# Mutations in a minibinder against SixA

The target was the phosphohistidine phosphatase SixA from Methylophilaceae.

Target sequence: MVGVVKNLILWRHAEAVLIMPKQNDWERELTAKGVKQSQKMARWLKKHLPKDTLVLTSPALRAIQTSDAYTDLASIRDILKPEADIKDILTYVAESKAESVMLVGHQPWMGQVATYLLGLKGEPLSIKKGAIWWLRLSHDTSGLYKIYTVQTPKLLD

Starting binder sequence: MPPDAYTLAAFLAEMAAAGPNPTAREVRRALRRFPGLSPYEQEGFVLYARWKERRRRRRRRRRR

Backbone model:
Amino acid sequence: MVGVVKNLILWRHAEAVLIMPKQNDWERELTAKGVKQSQKMARWLKKHLPKDTLVLTSPALRAIQTSDAYTDLASIRDILKPEADIKDILTYVAESKAESVMLVGHQPWMGQVATYLLGLKGEPLSIKKGAIWWLRLSHDTSGLYKIYTVQTPKLLD
Amino acid sequence: MPPDAYTLAAFLAEMAAAGPNPTAREVRRALRRFPGLSPYEQEGFVLYARWKERRRRRRRRRRR
């Protein structure tokens, strides 16, 4: 499906405020801690991520705020919304024709994407708030990916 | 190239050319010229501009 994308980087939004009565979910913001988590992760990403990486983010404000720590040029795409379907995401990424793509977004779809691309069975992988999972296309399989690295705000303390 | 990628790229280029700190009003005006973005995506751009406006105001207050 996404066999032409060499690098797929999954970045789950950082810590966000809890939803309040009558608040729209997509307007929930990062906490102060979430902002610091995003900044820490962004420093690492700026040192390691390929310069030509296509950055896509969910339209939920908490995801936009997360990606903002890395770049203010992320493409906001509703296909990455909290309730996204991974089939739609995988098709979109394959059609991008980019060599490297970073998706900023949410569980559970992010863990579902990782589980599918790694060829795993069972429950979807748990991706922590603010963490990145960097997957690379394997040269020795028919379209499967391997984990290149996993980074979390806690690991970078 | 994904559907609407051209429209999105053009919008991002216009925002970059307009300067570093467009207001939410300026963003909404620009979005009228790029109708290929969904309402959800458009609101994301507007919310982002508003958040950046608030962040700039907080930074000015802390400078003394």
């Amino acid at each position: 499906m996404v066999g032409v994308v060499k690098n797929l980087i999954l970045w789950r939004h950082a810590e966000a405020v809890l939803i309040m009565p009558k608040q729209n979910d997509w307007e929930r913001e990062l906490t102060a801690k979430g902002v610091k988590q995003s900044q820490k992760m962004a420093r690492w990403l700026k040192k390691h991520l390929p310069k030509d990486t296509l950055v896509l983010t969910s339209p939920a404000l908490r995801a936009i705020q997360t990606s903002d720590a890395y770049t203010d040029l992320a493409s906001i795409r509703d296909i990455l919304k909290p309730e996204a379907d991974i089939k739609d995401i995988l098709t979109y990424v394959a059609e991008s024709k980019a060599e490297s793509v970073m998706l900023v977004g949410h569980q559970p779809w992010m863990g579902q994407v990782a589980t599918y691309l790694l060829g795993l069975k069972g429950e979807p992988l748990s991706i922590k708030k603010g963490a990145i999972w960097w997957l690379r296309l394997s040269h020795d399989t028919s379209g499967l990916y391997k984990i290149y690295t996993v980074q979390t705000p806690k690991l970078l303390d | 190239m994904p559907p609407d990628a051209y429209t999105l790229a053009a919008f991002l280029a216009e925002m970059a050319a307009a300067g570093p700190n467009p207001t939410a009003r300026e963003v909404r005006r620009a979005l009228r010229r790029f109708p290929g973005l969904s309402p959800y995506e458009q609101e994301g751009f507007v919310l982002y501009a508003r958040w950046k406006e608030r962040r700039r105001r907080r930074r000015r207050r802390r400078r003394r």

All structures and binding effects described here were predicted by computation, not measured.

## E41Q and W51H

With E41Q and W51H, predicted affinity was severely compromised relative to the starting binder, which served as the reference (the best design so far). In binder helix 3, E41 had formed a salt bridge with target R77 and a hydrogen bond to the backbone of target D78, while W51 lay against target Q65 and D68. The double mutant could not be placed reliably, and neither mutation could be blamed alone.

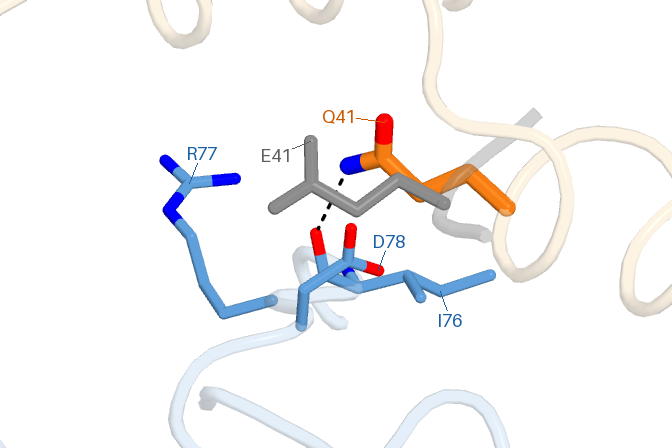
E41Q beside target I76, R77 and D78, with the old side chain gray, the new one orange and target residues blue. Only one of the repeated predictions is pictured each time, with dashes for its possible hydrogen bonds; the description keeps to bonds found in a majority of the models.

## E41H

Predicted affinity after E41H stood far below that of the reference. No dependable binding mode emerged, probably because histidine lacked the negative charge that had paired with target R77.

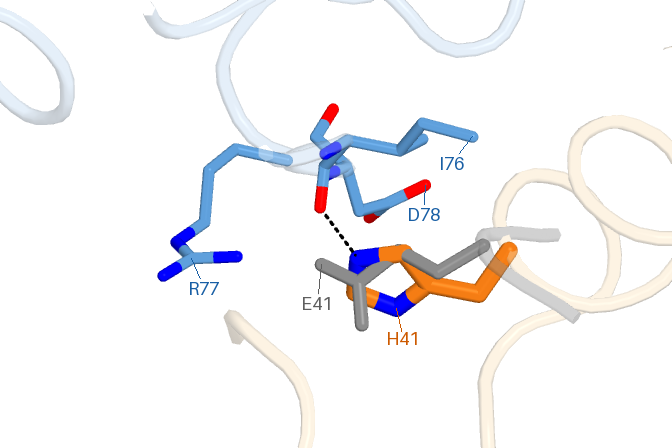
E41H beside target I76, R77 and D78.

## E41K

E41K was predicted to make the binder far less potent at binding. Lysine put a positive charge where glutamate had met target R77, and repulsion may explain why the complex became uncertain.

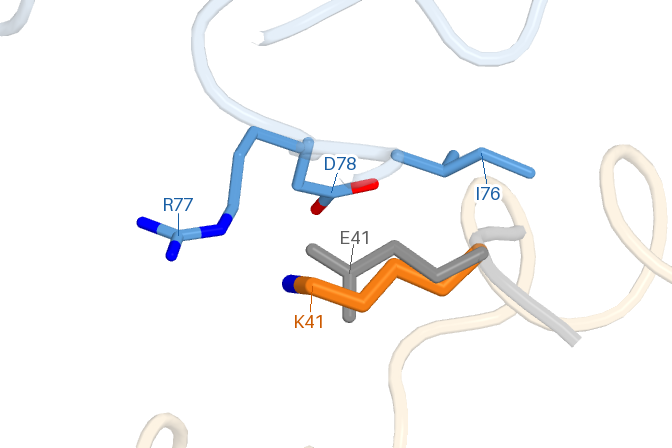
E41K with target I76, R77 and D78.

## L12V

For L12V, modelled binding persisted essentially unchanged. In binder helix 1, leucine had only grazed target L73, A74 and S75. Valine rested against L73 without evident benefit and was not kept.

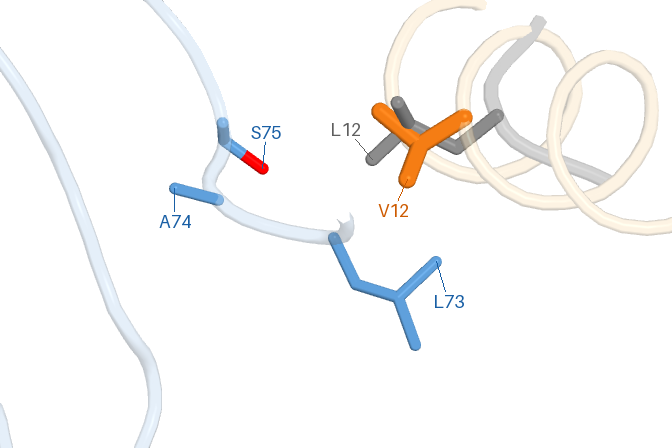
L12V near target L73, A74 and S75.

## L12T

Computed affinity with L12T was about unaltered, and the reference stayed. Threonine made no lasting target contact, and binder P2 lost its packing against target E95. Position 12 therefore appeared to contribute little.

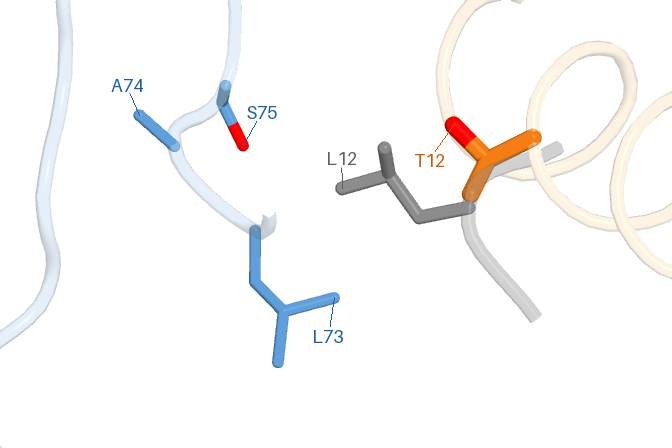
L12T near target L73, A74 and S75.

## E41R

Expected affinity after E41R fell far below that of the reference. Like lysine, arginine reversed the charge facing target R77, and the binder found no convincing placement.

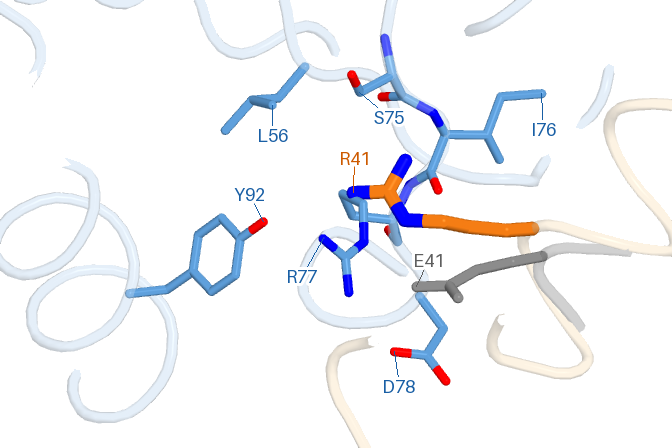
E41R laid onto the earlier design's pose, with target residues including I76, R77 and D78.

## E41D

E41D rendered the design a far weaker predicted binder. Aspartate preserved the charge, yet the bound arrangement was again uncertain. Being one methylene shorter, it probably could not reach both target R77 and the backbone of target D78.

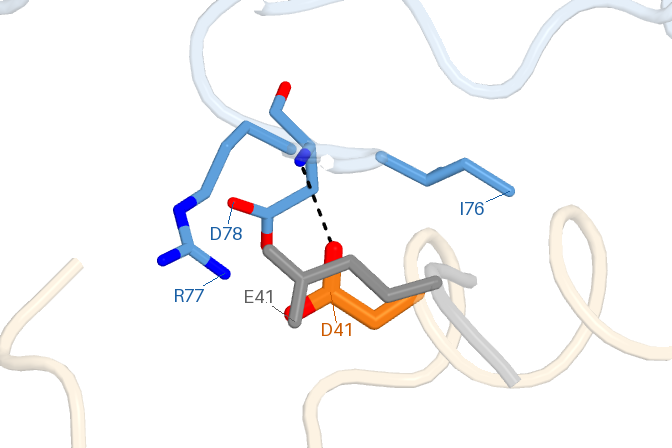
E41D beside target I76, R77 and D78.

## L8I

With L8I, predicted binding improved, and this design became the reference. Both side chains packed from binder helix 1 against target S75 and R77. Isoleucine's different branching may have fitted better, but the unchanged contacts did not explain the gain.

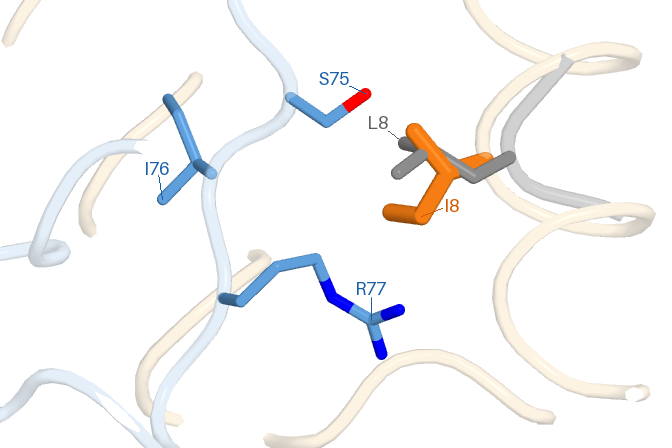
L8I beside target S75, I76 and R77.

## Y48M

Modelled affinity was severely compromised by Y48M. The tyrosine in binder helix 3 had packed against target I64 and D68 and hydrogen-bonded to D68. Methionine offered neither ring nor hydroxyl, which may be why no reliable complex was obtained.

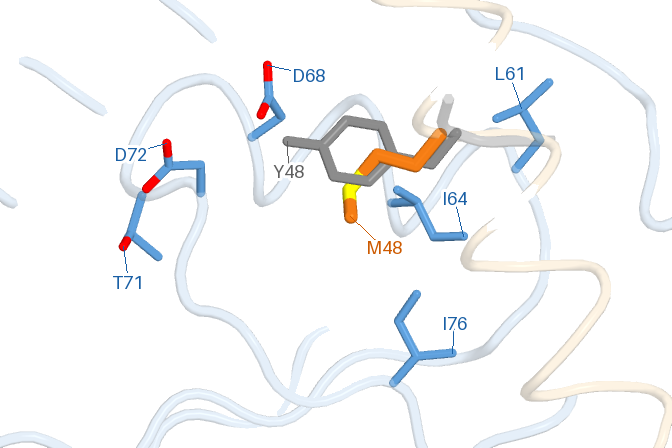
Y48M among target residues including I64, D68 and D72.

## E43R

Predicted affinity after E43R stood below that of the reference. The mutation, in binder helix 3, removed a negative charge near target E27, but arginine found no stable partner. Binder K52 gained a salt bridge to target D68, while binder I8 lost contact with target S75. Relieving the repulsion was apparently not enough.

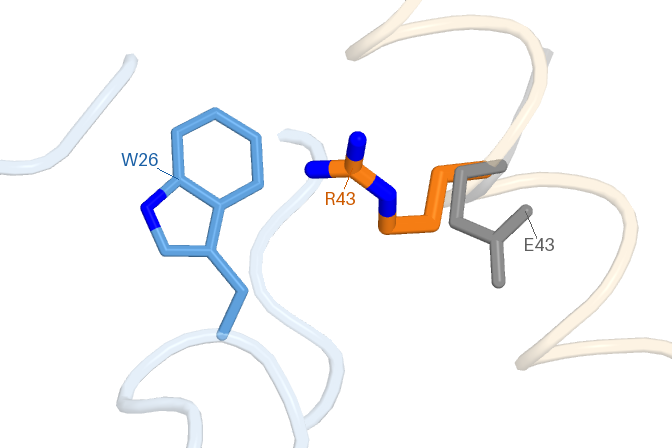
E43R near target W26.

## E43Y

E43Y was expected to make the binder far less potent at binding. Tyrosine hydrogen-bonded to target E27, but the binder shifted: its I8 left target S75 and R77, and its D4 no longer packed against R77. Those losses plausibly outweighed the new bond.

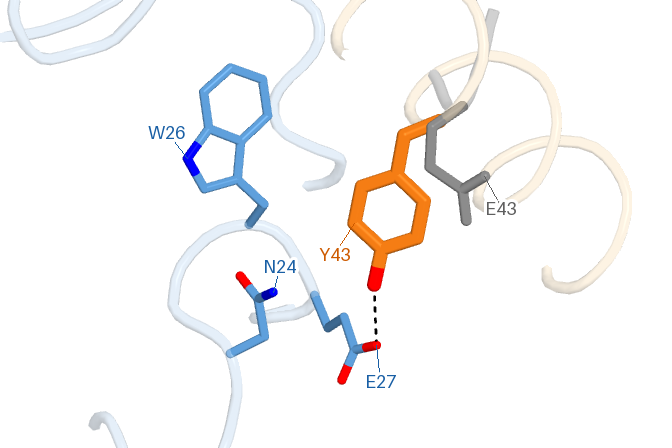
E43Y with target N24, W26 and E27.

## L47F

For L47F, computed binding deteriorated sharply. Leucine in binder helix 3 had touched target E27, whereas phenylalanine also lay against target W26 and L61. The broader contact did not explain the loss, although the rigid ring may have been too bulky here.

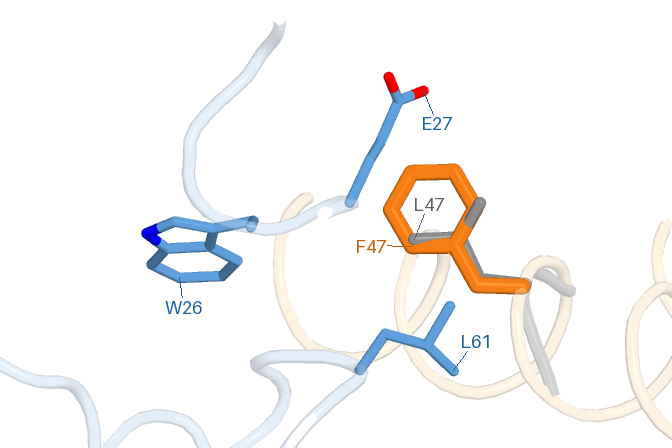
L47F beside target W26, E27 and L61.

## F45L

Predicted affinity was compromised by F45L. This helix 3 position still met target I76, but the binder moved, separating its D4 from target R77 and its I8 from target S75. The aromatic ring may have helped seat the helix.

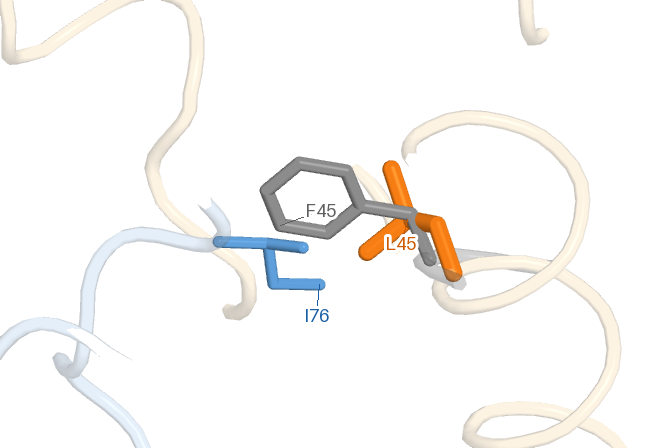
F45L beside target I76.

## E43R and F45Y

Modelled affinity after E43R and F45Y stood above that of the reference, and both were carried forward. Binder R43 formed a salt bridge with target E27, while binder Y45 kept the packing against target I76 and added a hydrogen bond to its backbone. Because E43R alone had been unfavorable, the tyrosine hydroxyl probably made the difference, although F45Y was never tested without R43.

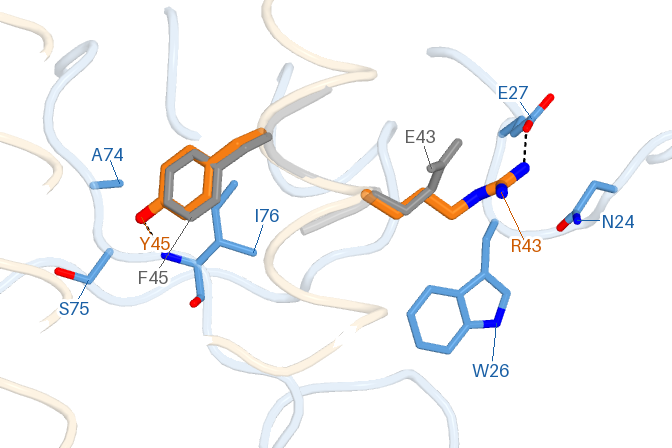
F45Y and E43R with target residues including W26, E27 and I76.

## R43A and Y48D

Together, R43A and Y48D rendered the design a far weaker predicted binder. Alanine touched target W26 but gave up the salt bridge to target E27. Aspartate still met target I64, but replaced the hydrogen bond to target D68 with a nearby like charge, and the binder shifted. Either mutation could have contributed.

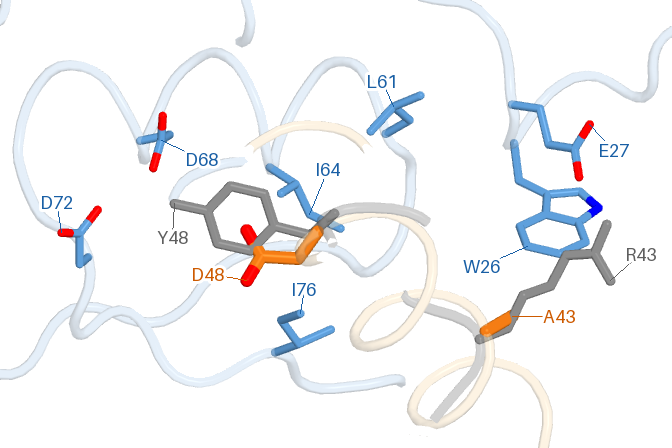
Y48D and R43A with target residues including W26, E27, I64 and D68.

## Y48R

With Y48R, predicted binding deteriorated. Arginine kept contact with target I64 and hydrogen-bonded to the backbones of target D72 and A74, but lost tyrosine's interactions with target D68. A flexible hydrogen-bond donor seemed only a partial substitute for the phenol ring.

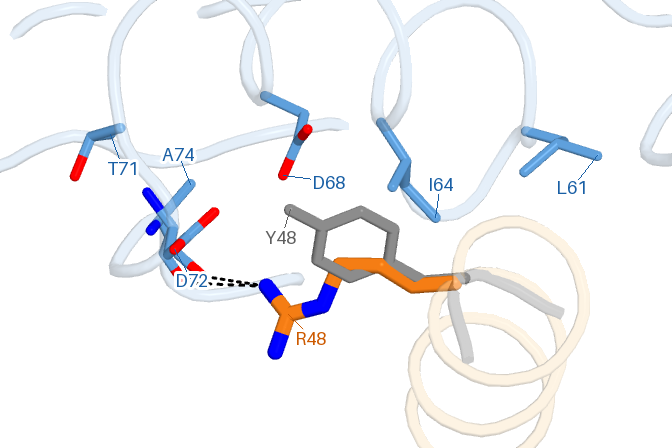
Y48R among target residues including I64, D68, D72 and A74.

## R61A

Computed affinity was improved by R61A, which joined the reference. Neither residue, near the end of binder helix 3, held any steady contact with the target. Elsewhere, binder A5 and I8 gained packing against target L73, and binder K52 paired with target D68. Binder P2 left target Y92 and E95, and binder D4 lost its salt bridge to target R77. The benefit was presumably indirect, perhaps through less repulsion within the arginine-rich tail.

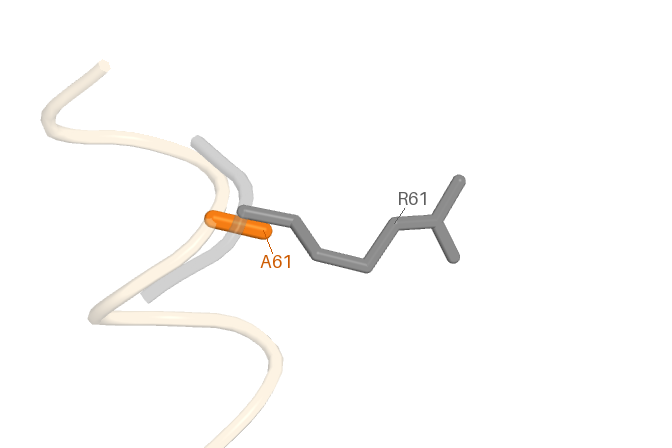
R61A, with no target residue close enough to be drawn.

## Y40S

Predicted affinity after Y40S rose above that of the reference, and the mutation was kept. Near the start of binder helix 3, tyrosine had rested on target W26; serine instead met target P59 and hydrogen-bonded to target D78, while binder S38 lost its bond to D78. Binder R43 traded its salt bridge with target E27 for packing against W26. The small polar residue may have suited this target loop while making room for arginine.

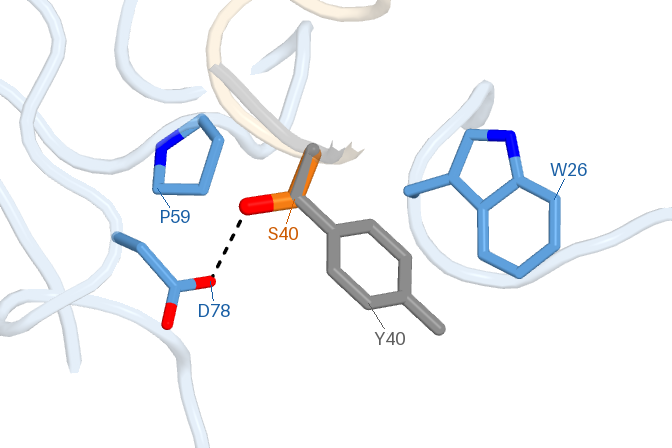
Y40S with target W26, P59 and D78.

## Y45L

Y45L was predicted to make the binder far less potent at binding and was not retained. Leucine still packed against target I76 but could not hydrogen-bond to its backbone. Binder I8 also lost target L73, and binder L12 and K52 lost target D72. Together with F45L, this suggested that both ring and hydroxyl mattered.

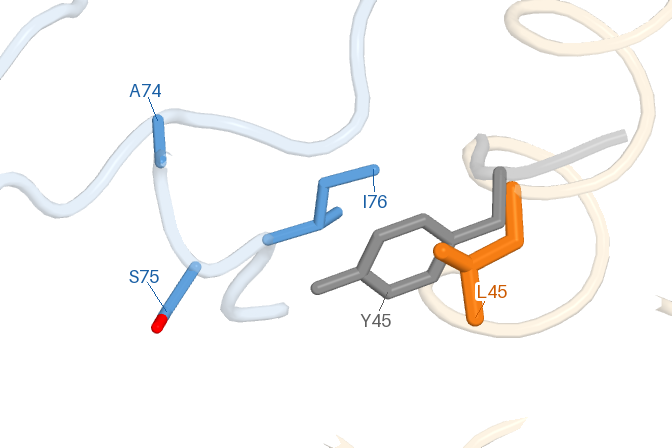
Y45L beside target A74, S75 and I76.

## L8I, Y40S, E43R, F45Y and R61A combined

The best design carried these five mutations and was predicted to bind far better than the starting binder, with a confidently modelled interface.

Final binder sequence: MPPDAYTIAAFLAEMAAAGPNPTAREVRRALRRFPGLSPSEQRGYVLYARWKERRRRRRRARRR

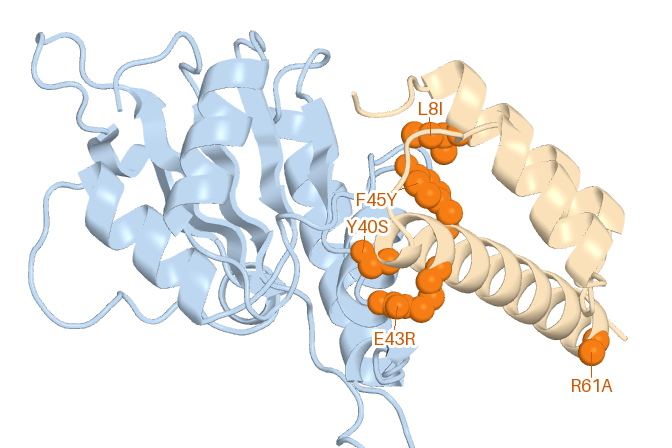
The whole final complex, with the target pale blue, the binder pale orange and side chains that differ from the start as orange spheres.

## What the predictions favored

The modelled interface rested mainly on binder helix 3. The predictions favored glutamate at 41, apparently for its charge and reach toward target R77 and D78. They favored tyrosines at 45 and 48, which combined packing against target I76 and I64 with hydrogen bonds to the I76 backbone and target D68. Small, polar serine suited position 40, and leucine was preferred to phenylalanine at 47. Arginine at 43 was favorable only alongside binder Y45.

Further along, binder W51 packed against target Q65 and D68, and binder K52, R54 and R55 paired with target D72, E29 and D68, respectively, although none was varied alone. In helix 1, isoleucine was favored at 8, while position 12 tolerated valine or threonine. Away from the interface, alanine was preferred to arginine at 61.

The predictions argued against replacing binder E41, even with aspartate, removing the rings at 45 or 48, or introducing tyrosine at 43 or phenylalanine at 47, despite the new contacts those two made.